User: The target is a NusG-like N-terminal domain-containing protein from Spirochaetia.

Target sequence: MDTQPRTAFVAEKLPILTWPRTAFFYSDSMHQSNLELIQDHLDVDQARERLQEHNDPEIKDWFALYTKARAEKKLGLALSRLGIENYLPLISEKRQWSDRTKVIETPLLKSYIFVHINYIREKVRALQAAGTVHMVRAEGQAVVILPQMIENIRLLVNHAESIRVDPYEGFIEGTPIRVRSGPLKGLTGLVNKVNSRNTVYVVLKSIGHVMSATLDPMDLELEDL

Starting minibinder: SKPVRVFRGFLNILKFFDDKEDKKEFMERFFPKLERKLIDVKENDGRYDKELAQYVIEYVKELQKLLEEGKVDEVDKKLPKLAELVVELFG

Predicted starting complex, target first:
Amino acid sequence: MDTQPRTAFVAEKLPILTWPRTAFFYSDSMHQSNLELIQDHLDVDQARERLQEHNDPEIKDWFALYTKARAEKKLGLALSRLGIENYLPLISEKRQWSDRTKVIETPLLKSYIFVHINYIREKVRALQAAGTVHMVRAEGQAVVILPQMIENIRLLVNHAESIRVDPYEGFIEGTPIRVRSGPLKGLTGLVNKVNSRNTVYVVLKSIGHVMSATLDPMDLELEDL
Amino acid sequence: SKPVRVFRGFLNILKFFDDKEDKKEFMERFFPKLERKLIDVKENDGRYDKELAQYVIEYVKELQKLLEEGKVDEVDKKLPKLAELVVELFG
Repeated sequence: MDTQPRTAFVAEKLPILTWPRTAFFYSDSMHQSNLELIQDHLDVDQARERLQEHNDPEIKDWFALYTKARAEKKLGLALSRLGIENYLPLISEKRQWSDRTKVIETPLLKSYIFVHINYIREKVRALQAAGTVHMVRAEGQAVVILPQMIENIRLLVNHAESIRVDPYEGFIEGTPIRVRSGPLKGLTGLVNKVNSRNTVYVVLKSIGHVMSATLDPMDLELEDL
Repeated sequence: SKPVRVFRGFLNILKFFDDKEDKKEFMERFFPKLERKLIDVKENDGRYDKELAQYVIEYVKELQKLLEEGKVDEVDKKLPKLAELVVELFG
């Protein structure tokens, strides 16, 4: 066999595809109602239509801000001082001091914070808050994050025994589910068995991440017949 | 169709159980729901073949009896046929 030089792949990994075109759902149960269990944001056209409703000051939606490195907590405080509801998922970590262990809270999703705003009326204030780099967008449109996805993150942070965050590589194989009982009741996502562990995936396509945790399959529910 | 999607989801979740008793318990939660749907369809929904619905009802009842007898492995072996029947009835 010819030992071809590897010039063809100096290369880079494949280019990152634009959102949401990189998503692929591989279950034979993929239908519209299953998409609702795993969808993290409105598609571009839905977002465009929804954001036009923000002339009504009572309408707010969730958005993601990308932050300067290690500025997440300071940005959260700045947003709160501006009266902007925000959510920064934090996880507790132990740090060693010379004479004891200290528990600190570290951003689970580094360089991201979620804001609940009326887009038209409040986007400029959110973007001007110190530490903001930009608002997450897809195809030129601000991404509207679904409330169920914010709830999924809260459930994992508050109740999962362990959480793993990985880059989303454009494909997750699994069965769409809702958790009916137990500490993660109300969580939606994809379930698969990985390394003999039953794992739920919450895919955050909008920010290129996937969160995962183990669960008890007895806690799962199916759609009503 | 929705019943077909739900049934396939049931089959996929069953693969996650390592413990036969847990698997049995999950089946025991599902089969009565399927039976109730089939009876409702047979009695109240003219879109579907009533004779086929009755046949599938009897098949589900047989599976539930096997579960009560602890024969989980036998129920597993009969699930592919049930899947065919559910697809044939509901499309």

Model: All structures and outcomes here are computed predictions, with no experiment to confirm them.

User: What does p.Phe16Leu do to the binder?

Model: Phe16 rests against target Val191, Asn192, Lys193, Asn198 and Pro217. The design ranks far better and becomes the incumbent. Leucine keeps most contacts and adds a backbone hydrogen bond to target Lys193, while binder Ile13 reaches target Ile177. The smaller side chain probably lets the helix settle closer.

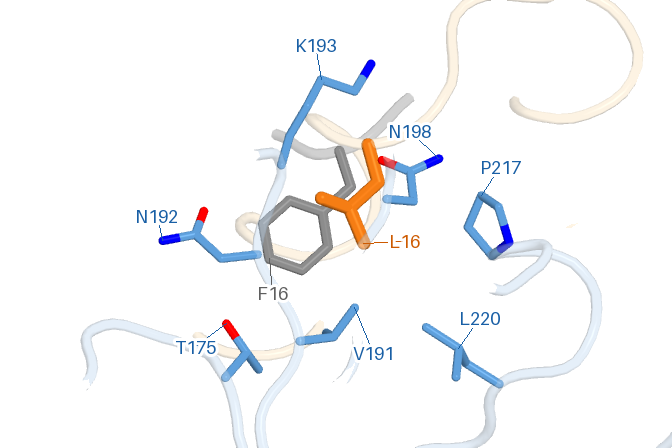
The p.Phe16Leu swap, old side chain gray and new orange, with target residues including Val191, Lys193 and Pro217 in blue. These views use one predicted model apiece and draw its polar contacts as dashes; the text follows the consensus of the predictions, so the two can differ.

User: And p.Arg5Tyr?

Model: Arg5 forms a salt bridge with target Glu223. Predicted binding is essentially unchanged, so the incumbent stays. Tyrosine meets target Met30 and hydrogen bonds to target Asn34, perhaps offsetting the lost bridge.

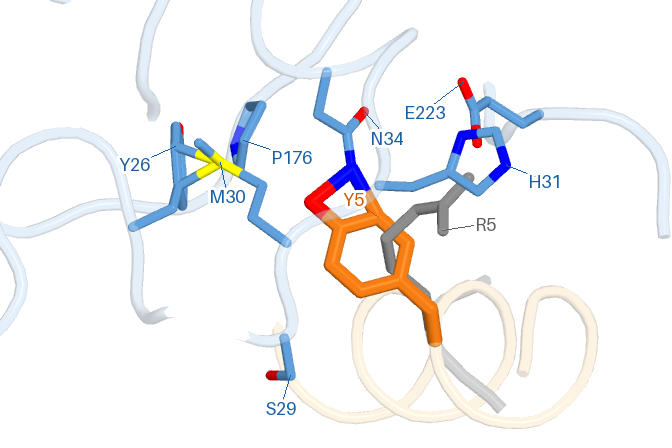
The p.Arg5Tyr swap with target Met30, Asn34 and Glu223.

User: What about p.Phe17Ala?

Model: Phe17, in a binder loop, covers target Pro217 and Met218. This design ranks far worse. Alanine holds no steady contact, and the shifted binder loses contacts with target Thr175 and Ile177. A methyl group seems too small for this hydrophobic patch.

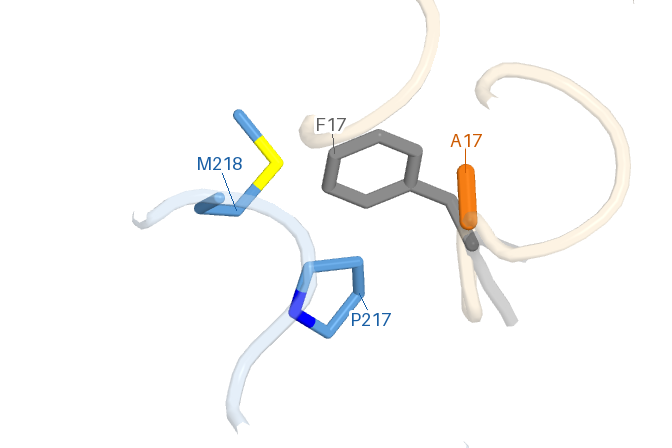
The p.Phe17Ala swap with target Pro217 and Met218.

User: How does p.Val6Lys + p.Phe30His fare?

Model: Val6 touches target Glu223 and Leu225; Phe30 touches target Leu222 and Leu225. Predicted binding is reduced. Lysine retains only Leu225 and histidine only Leu222, and binder Arg5 loses its salt bridge. Polar groups probably suit these leucines poorly, though neither swap can be blamed alone.

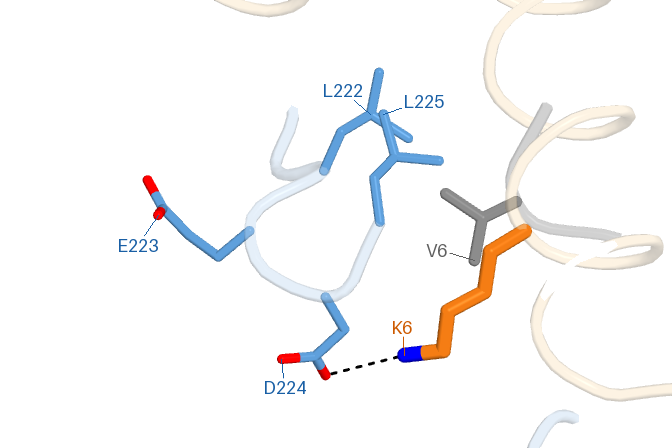
The p.Val6Lys swap with target Glu223 and Leu225.

User: And p.Val6Glu by itself?

Model: Val6 sits in the first helix, against target Glu223 and Leu225. The swap is predicted to be severely damaging. No reliable binding arrangement emerges, so the new contacts are unknown. Repulsion from target Glu223 and Asp224 is a plausible cause.

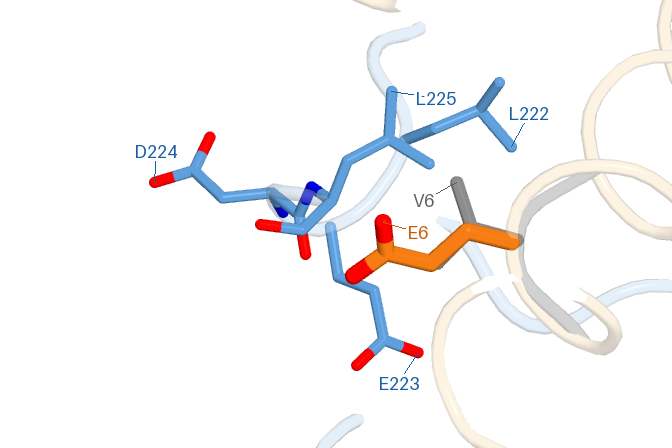
The p.Val6Glu variant laid onto the earlier pose, with target Glu223, Asp224 and Leu225.

User: What happens with p.Asp22Val?

Model: Asp22, in the second helix, lies against target Met218. The design is expected to be a much weaker binder. Valine still touches Met218, but the binder shifts and its Leu16 loses a backbone hydrogen bond to target Asn198. The local contacts do not explain so large a drop.

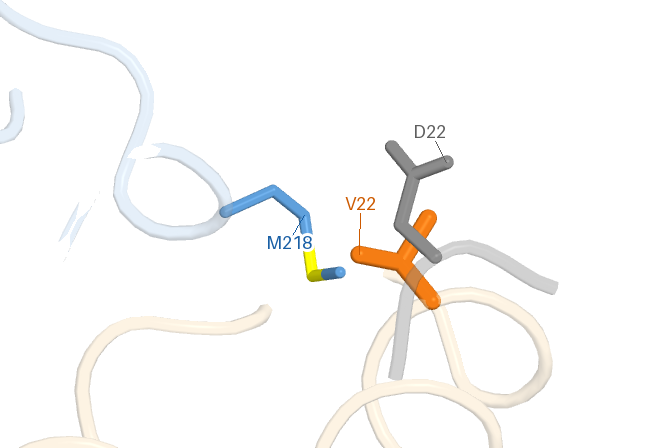
The p.Asp22Val swap with target Met218.

User: How about p.Arg29Ile + p.Lys33Phe?

Model: Arg29 hydrogen bonds to the backbone of target Met218 and lies against the like-charged target Arg180; Lys33 grazes target Leu225. The pair ranks worse. Isoleucine meets target Phe24, and phenylalanine meets target Phe25, Asp224 and Leu225. However, binder Ile13 and Phe30 lose target Leu222 and Leu225 respectively, so the new packing may come at the expense of the old.

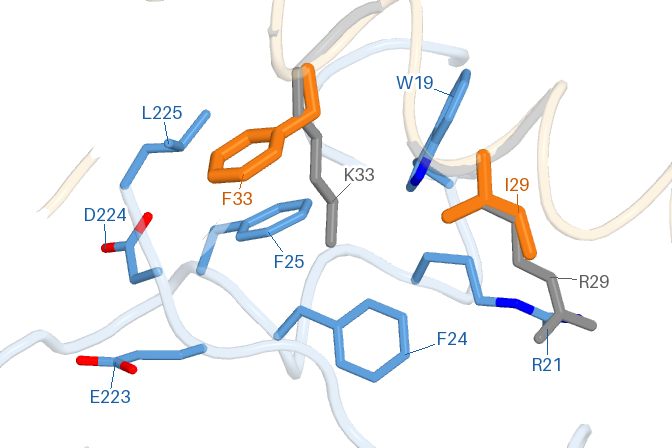
The p.Arg29Ile + p.Lys33Phe swaps with target Phe24, Phe25 and Leu225, the old binder laid onto the new pose.

User: And p.Val6Ile + p.Asp22Glu?

Model: Val6 contacts target Glu223 and Leu225, and Asp22 contacts target Met218. The pair is predicted to be tolerated, leaving the incumbent in place. Both replacements keep those contacts, although glutamate approaches the negative target Asp216. Preserving each side chain's character probably explains the tolerance.

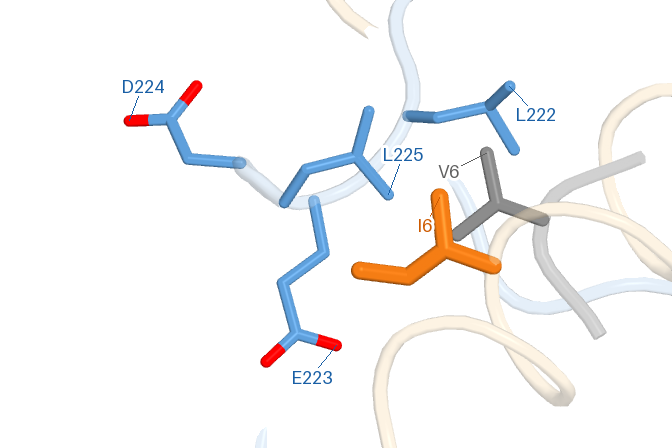
The p.Val6Ile swap with target Glu223 and Leu225.

User: What does p.Phe26Trp + p.Lys33Arg do?

Model: In the incumbent, Phe26 only brushes target Pro217, Met218 and Leu220, and Lys33 skims target Leu225. Predicted binding is improved, making this the new incumbent. Tryptophan presses against target Leu220 and Leu222. Arginine touches Leu222, hydrogen bonds to its backbone and forms a salt bridge with target Asp224. Broader hydrophobic coverage and charge pairing may both help, but their shares cannot be separated.

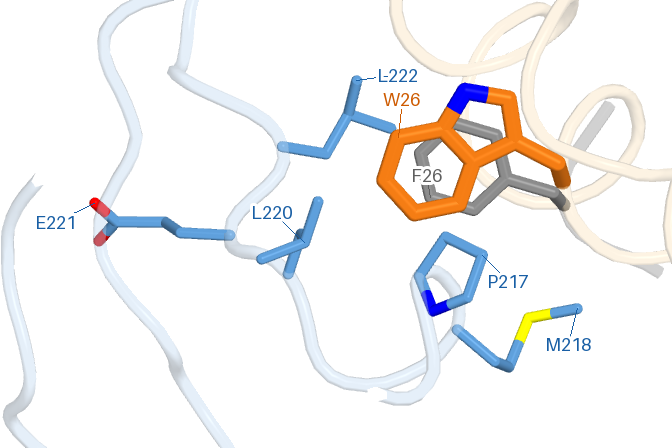
The p.Phe26Trp swap with target Leu220 and Leu222, the old binder laid onto the new pose.

User: What about p.Leu34Pro?

Model: Leu34 leans on target Leu225. The design ranks worse. Proline makes only glancing contact with target Ile16 and Leu17, and binder Arg33 lets go of target Leu222. Lacking a backbone amide hydrogen, proline may distort the second helix.

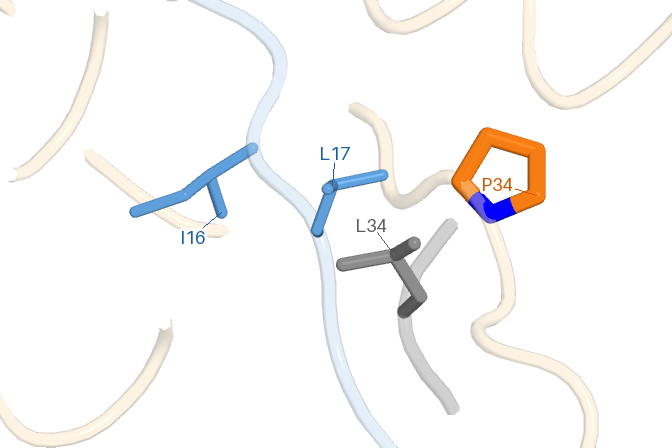
The p.Leu34Pro swap with target Ile16 and Leu17, the old binder laid onto the new pose.

User: And p.Ser1Leu + p.Lys2Leu?

Model: Ser1 has no stable partner, while Lys2 hydrogen bonds to the backbone of target Asp224. A weaker binder is expected. Leu1 stays unengaged, Leu2 hardly reaches target His31, and binder Phe30 loses target Leu225. Removing lysine's hydrogen bond may loosen the hold on the target's tail, though neither swap is tested alone.

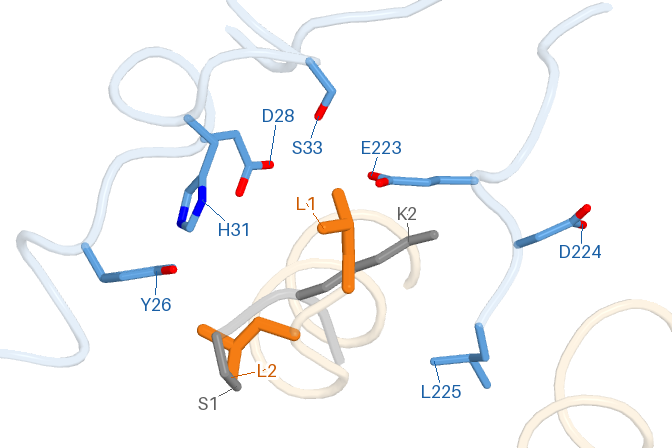
The p.Ser1Leu + p.Lys2Leu swaps with target His31, Asp224 and Leu225.

User: How does p.Leu34Tyr compare?

Model: Leu34 shares target Leu225 with binder Phe30. The swap is predicted to be damaging. Tyrosine keeps that contact, but Phe30 loses it, and binder Arg33 loses its hydrogen bond to target Leu222. The larger ring may crowd its neighbours.

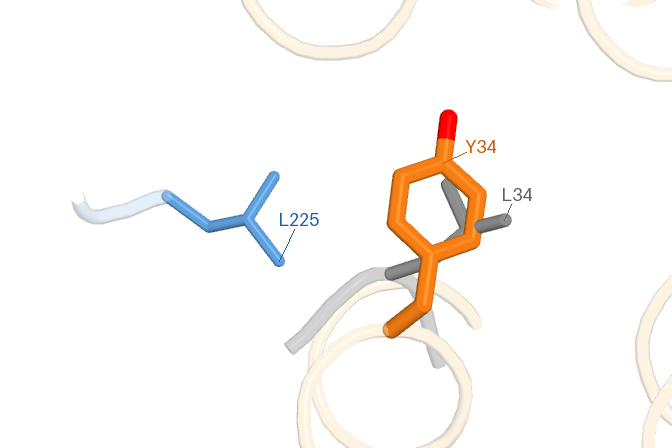
The p.Leu34Tyr swap with target Leu225.

User: What about p.Lys81Glu + p.Leu85Phe?

Model: In the fourth helix, Lys81 just reaches target Leu14, and Leu85 has no lasting target contact. The design ranks about level, and the incumbent stays. Glutamate finds no steady partner and phenylalanine only brushes target Ile16, suggesting that both positions are peripheral.

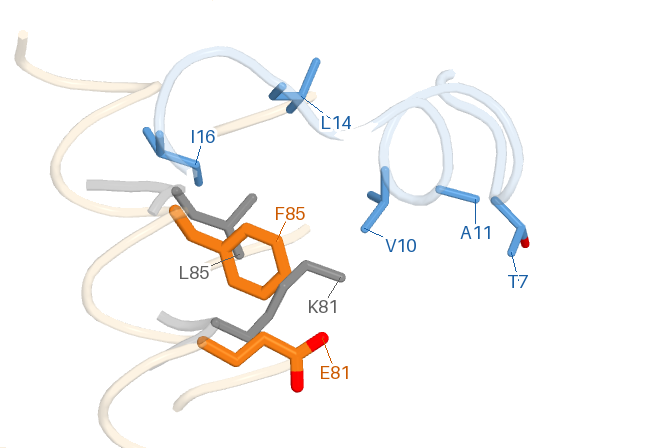
The p.Lys81Glu + p.Leu85Phe swaps with target Leu14 and Ile16.

User: And p.Glu84Met?

Model: Glu84 lightly touches target Leu14. Predicted binding is about the same, so the swap is not kept. Methionine sits more fully against Leu14, but packing at this edge apparently adds little.

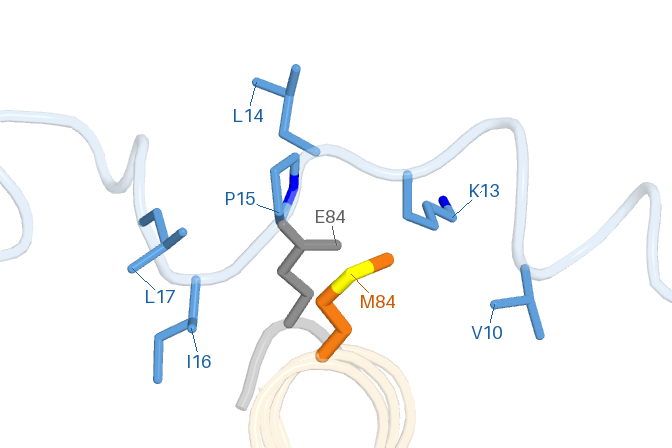
The p.Glu84Met swap with target Lys13, Leu14 and Pro15.

User: What happens with p.Phe17Val + p.Phe30Leu?

Model: Phe17 lies on target Pro217 and Met218, and Phe30 on target Leu222 and Leu225. Predicted binding is greatly reduced. Valine keeps both partners, whereas leucine scarcely reaches Leu222 and loses Leu225. Smaller side chains probably bury less hydrophobic surface, though either swap could dominate.

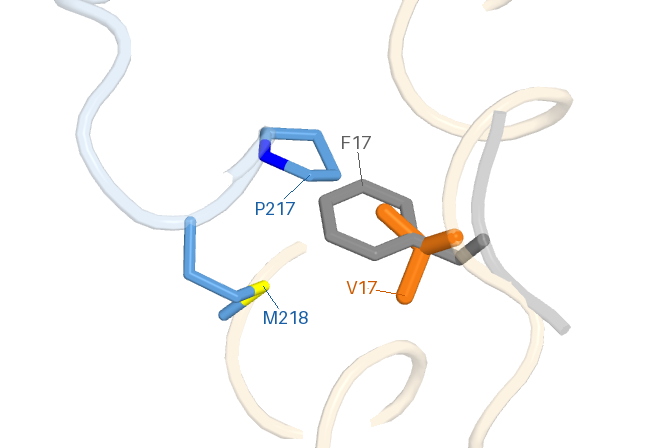
The p.Phe17Val swap with target Pro217 and Met218.

User: And p.Trp26Glu?

Model: Trp26 covers target Leu220 and Leu222. This design ranks far worse. Glutamate retains only Leu222, and binder Arg29 loses its hydrogen bond to target Met218. Replacing a broad ring with a charge beside these leucines is probably costly.

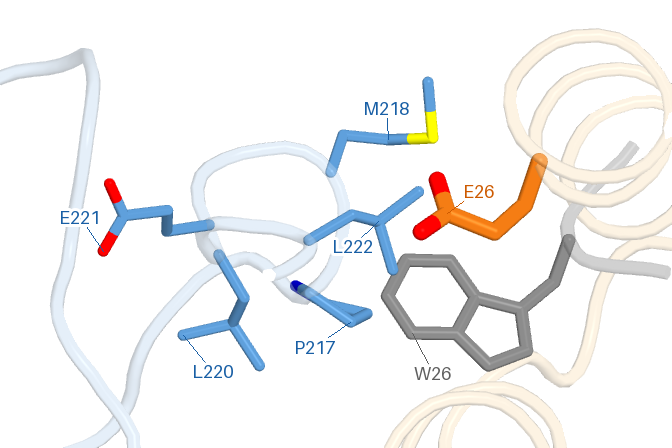
The p.Trp26Glu swap with target Met218, Leu220 and Leu222.

User: Which design ranks best overall?

Model: The incumbent carrying p.Phe16Leu + p.Phe26Trp + p.Lys33Arg, which ranks far better than the start.

Final sequence: SKPVRVFRGFLNILKLFDDKEDKKEWMERFFPRLERKLIDVKENDGRYDKELAQYVIEYVKELQKLLEEGKVDEVDKKLPKLAELVVELFG

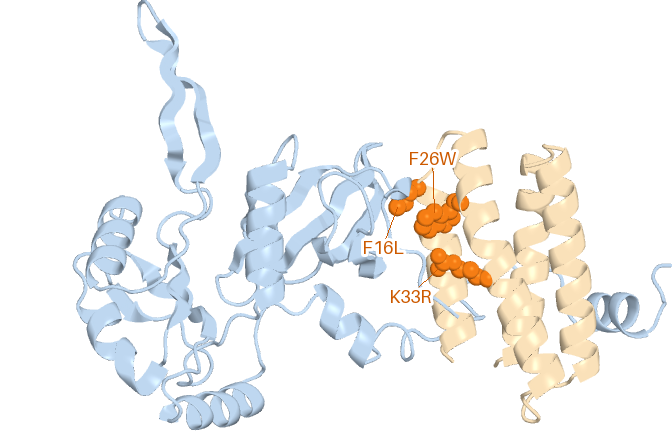
The final complex, target pale blue and binder pale orange, with side chains that differ from the start as orange spheres.

User: What does this target want from a binder?

Model: The predictions favor hydrophobic coverage of the target's C-terminal stretch, from Pro217 to Leu225. On the binder, that means aromatic rings at 17, 26 and probably 30, valine or isoleucine at 6, and leucine at 34. Leucine is strongly preferred over phenylalanine at 16, beside the target strand carrying Val191 to Lys193.

Around this core, they favor an acidic residue at binder position 22 and basic residues at 2, 29 and 33 that hydrogen bond to the target backbone, although support for those three comes from paired swaps. They disfavor charge at binder position 6, glutamate at 26, small side chains at 17, valine at 22, and proline or tyrosine at 34. Extra packing from the fourth helix brings no clear predicted gain.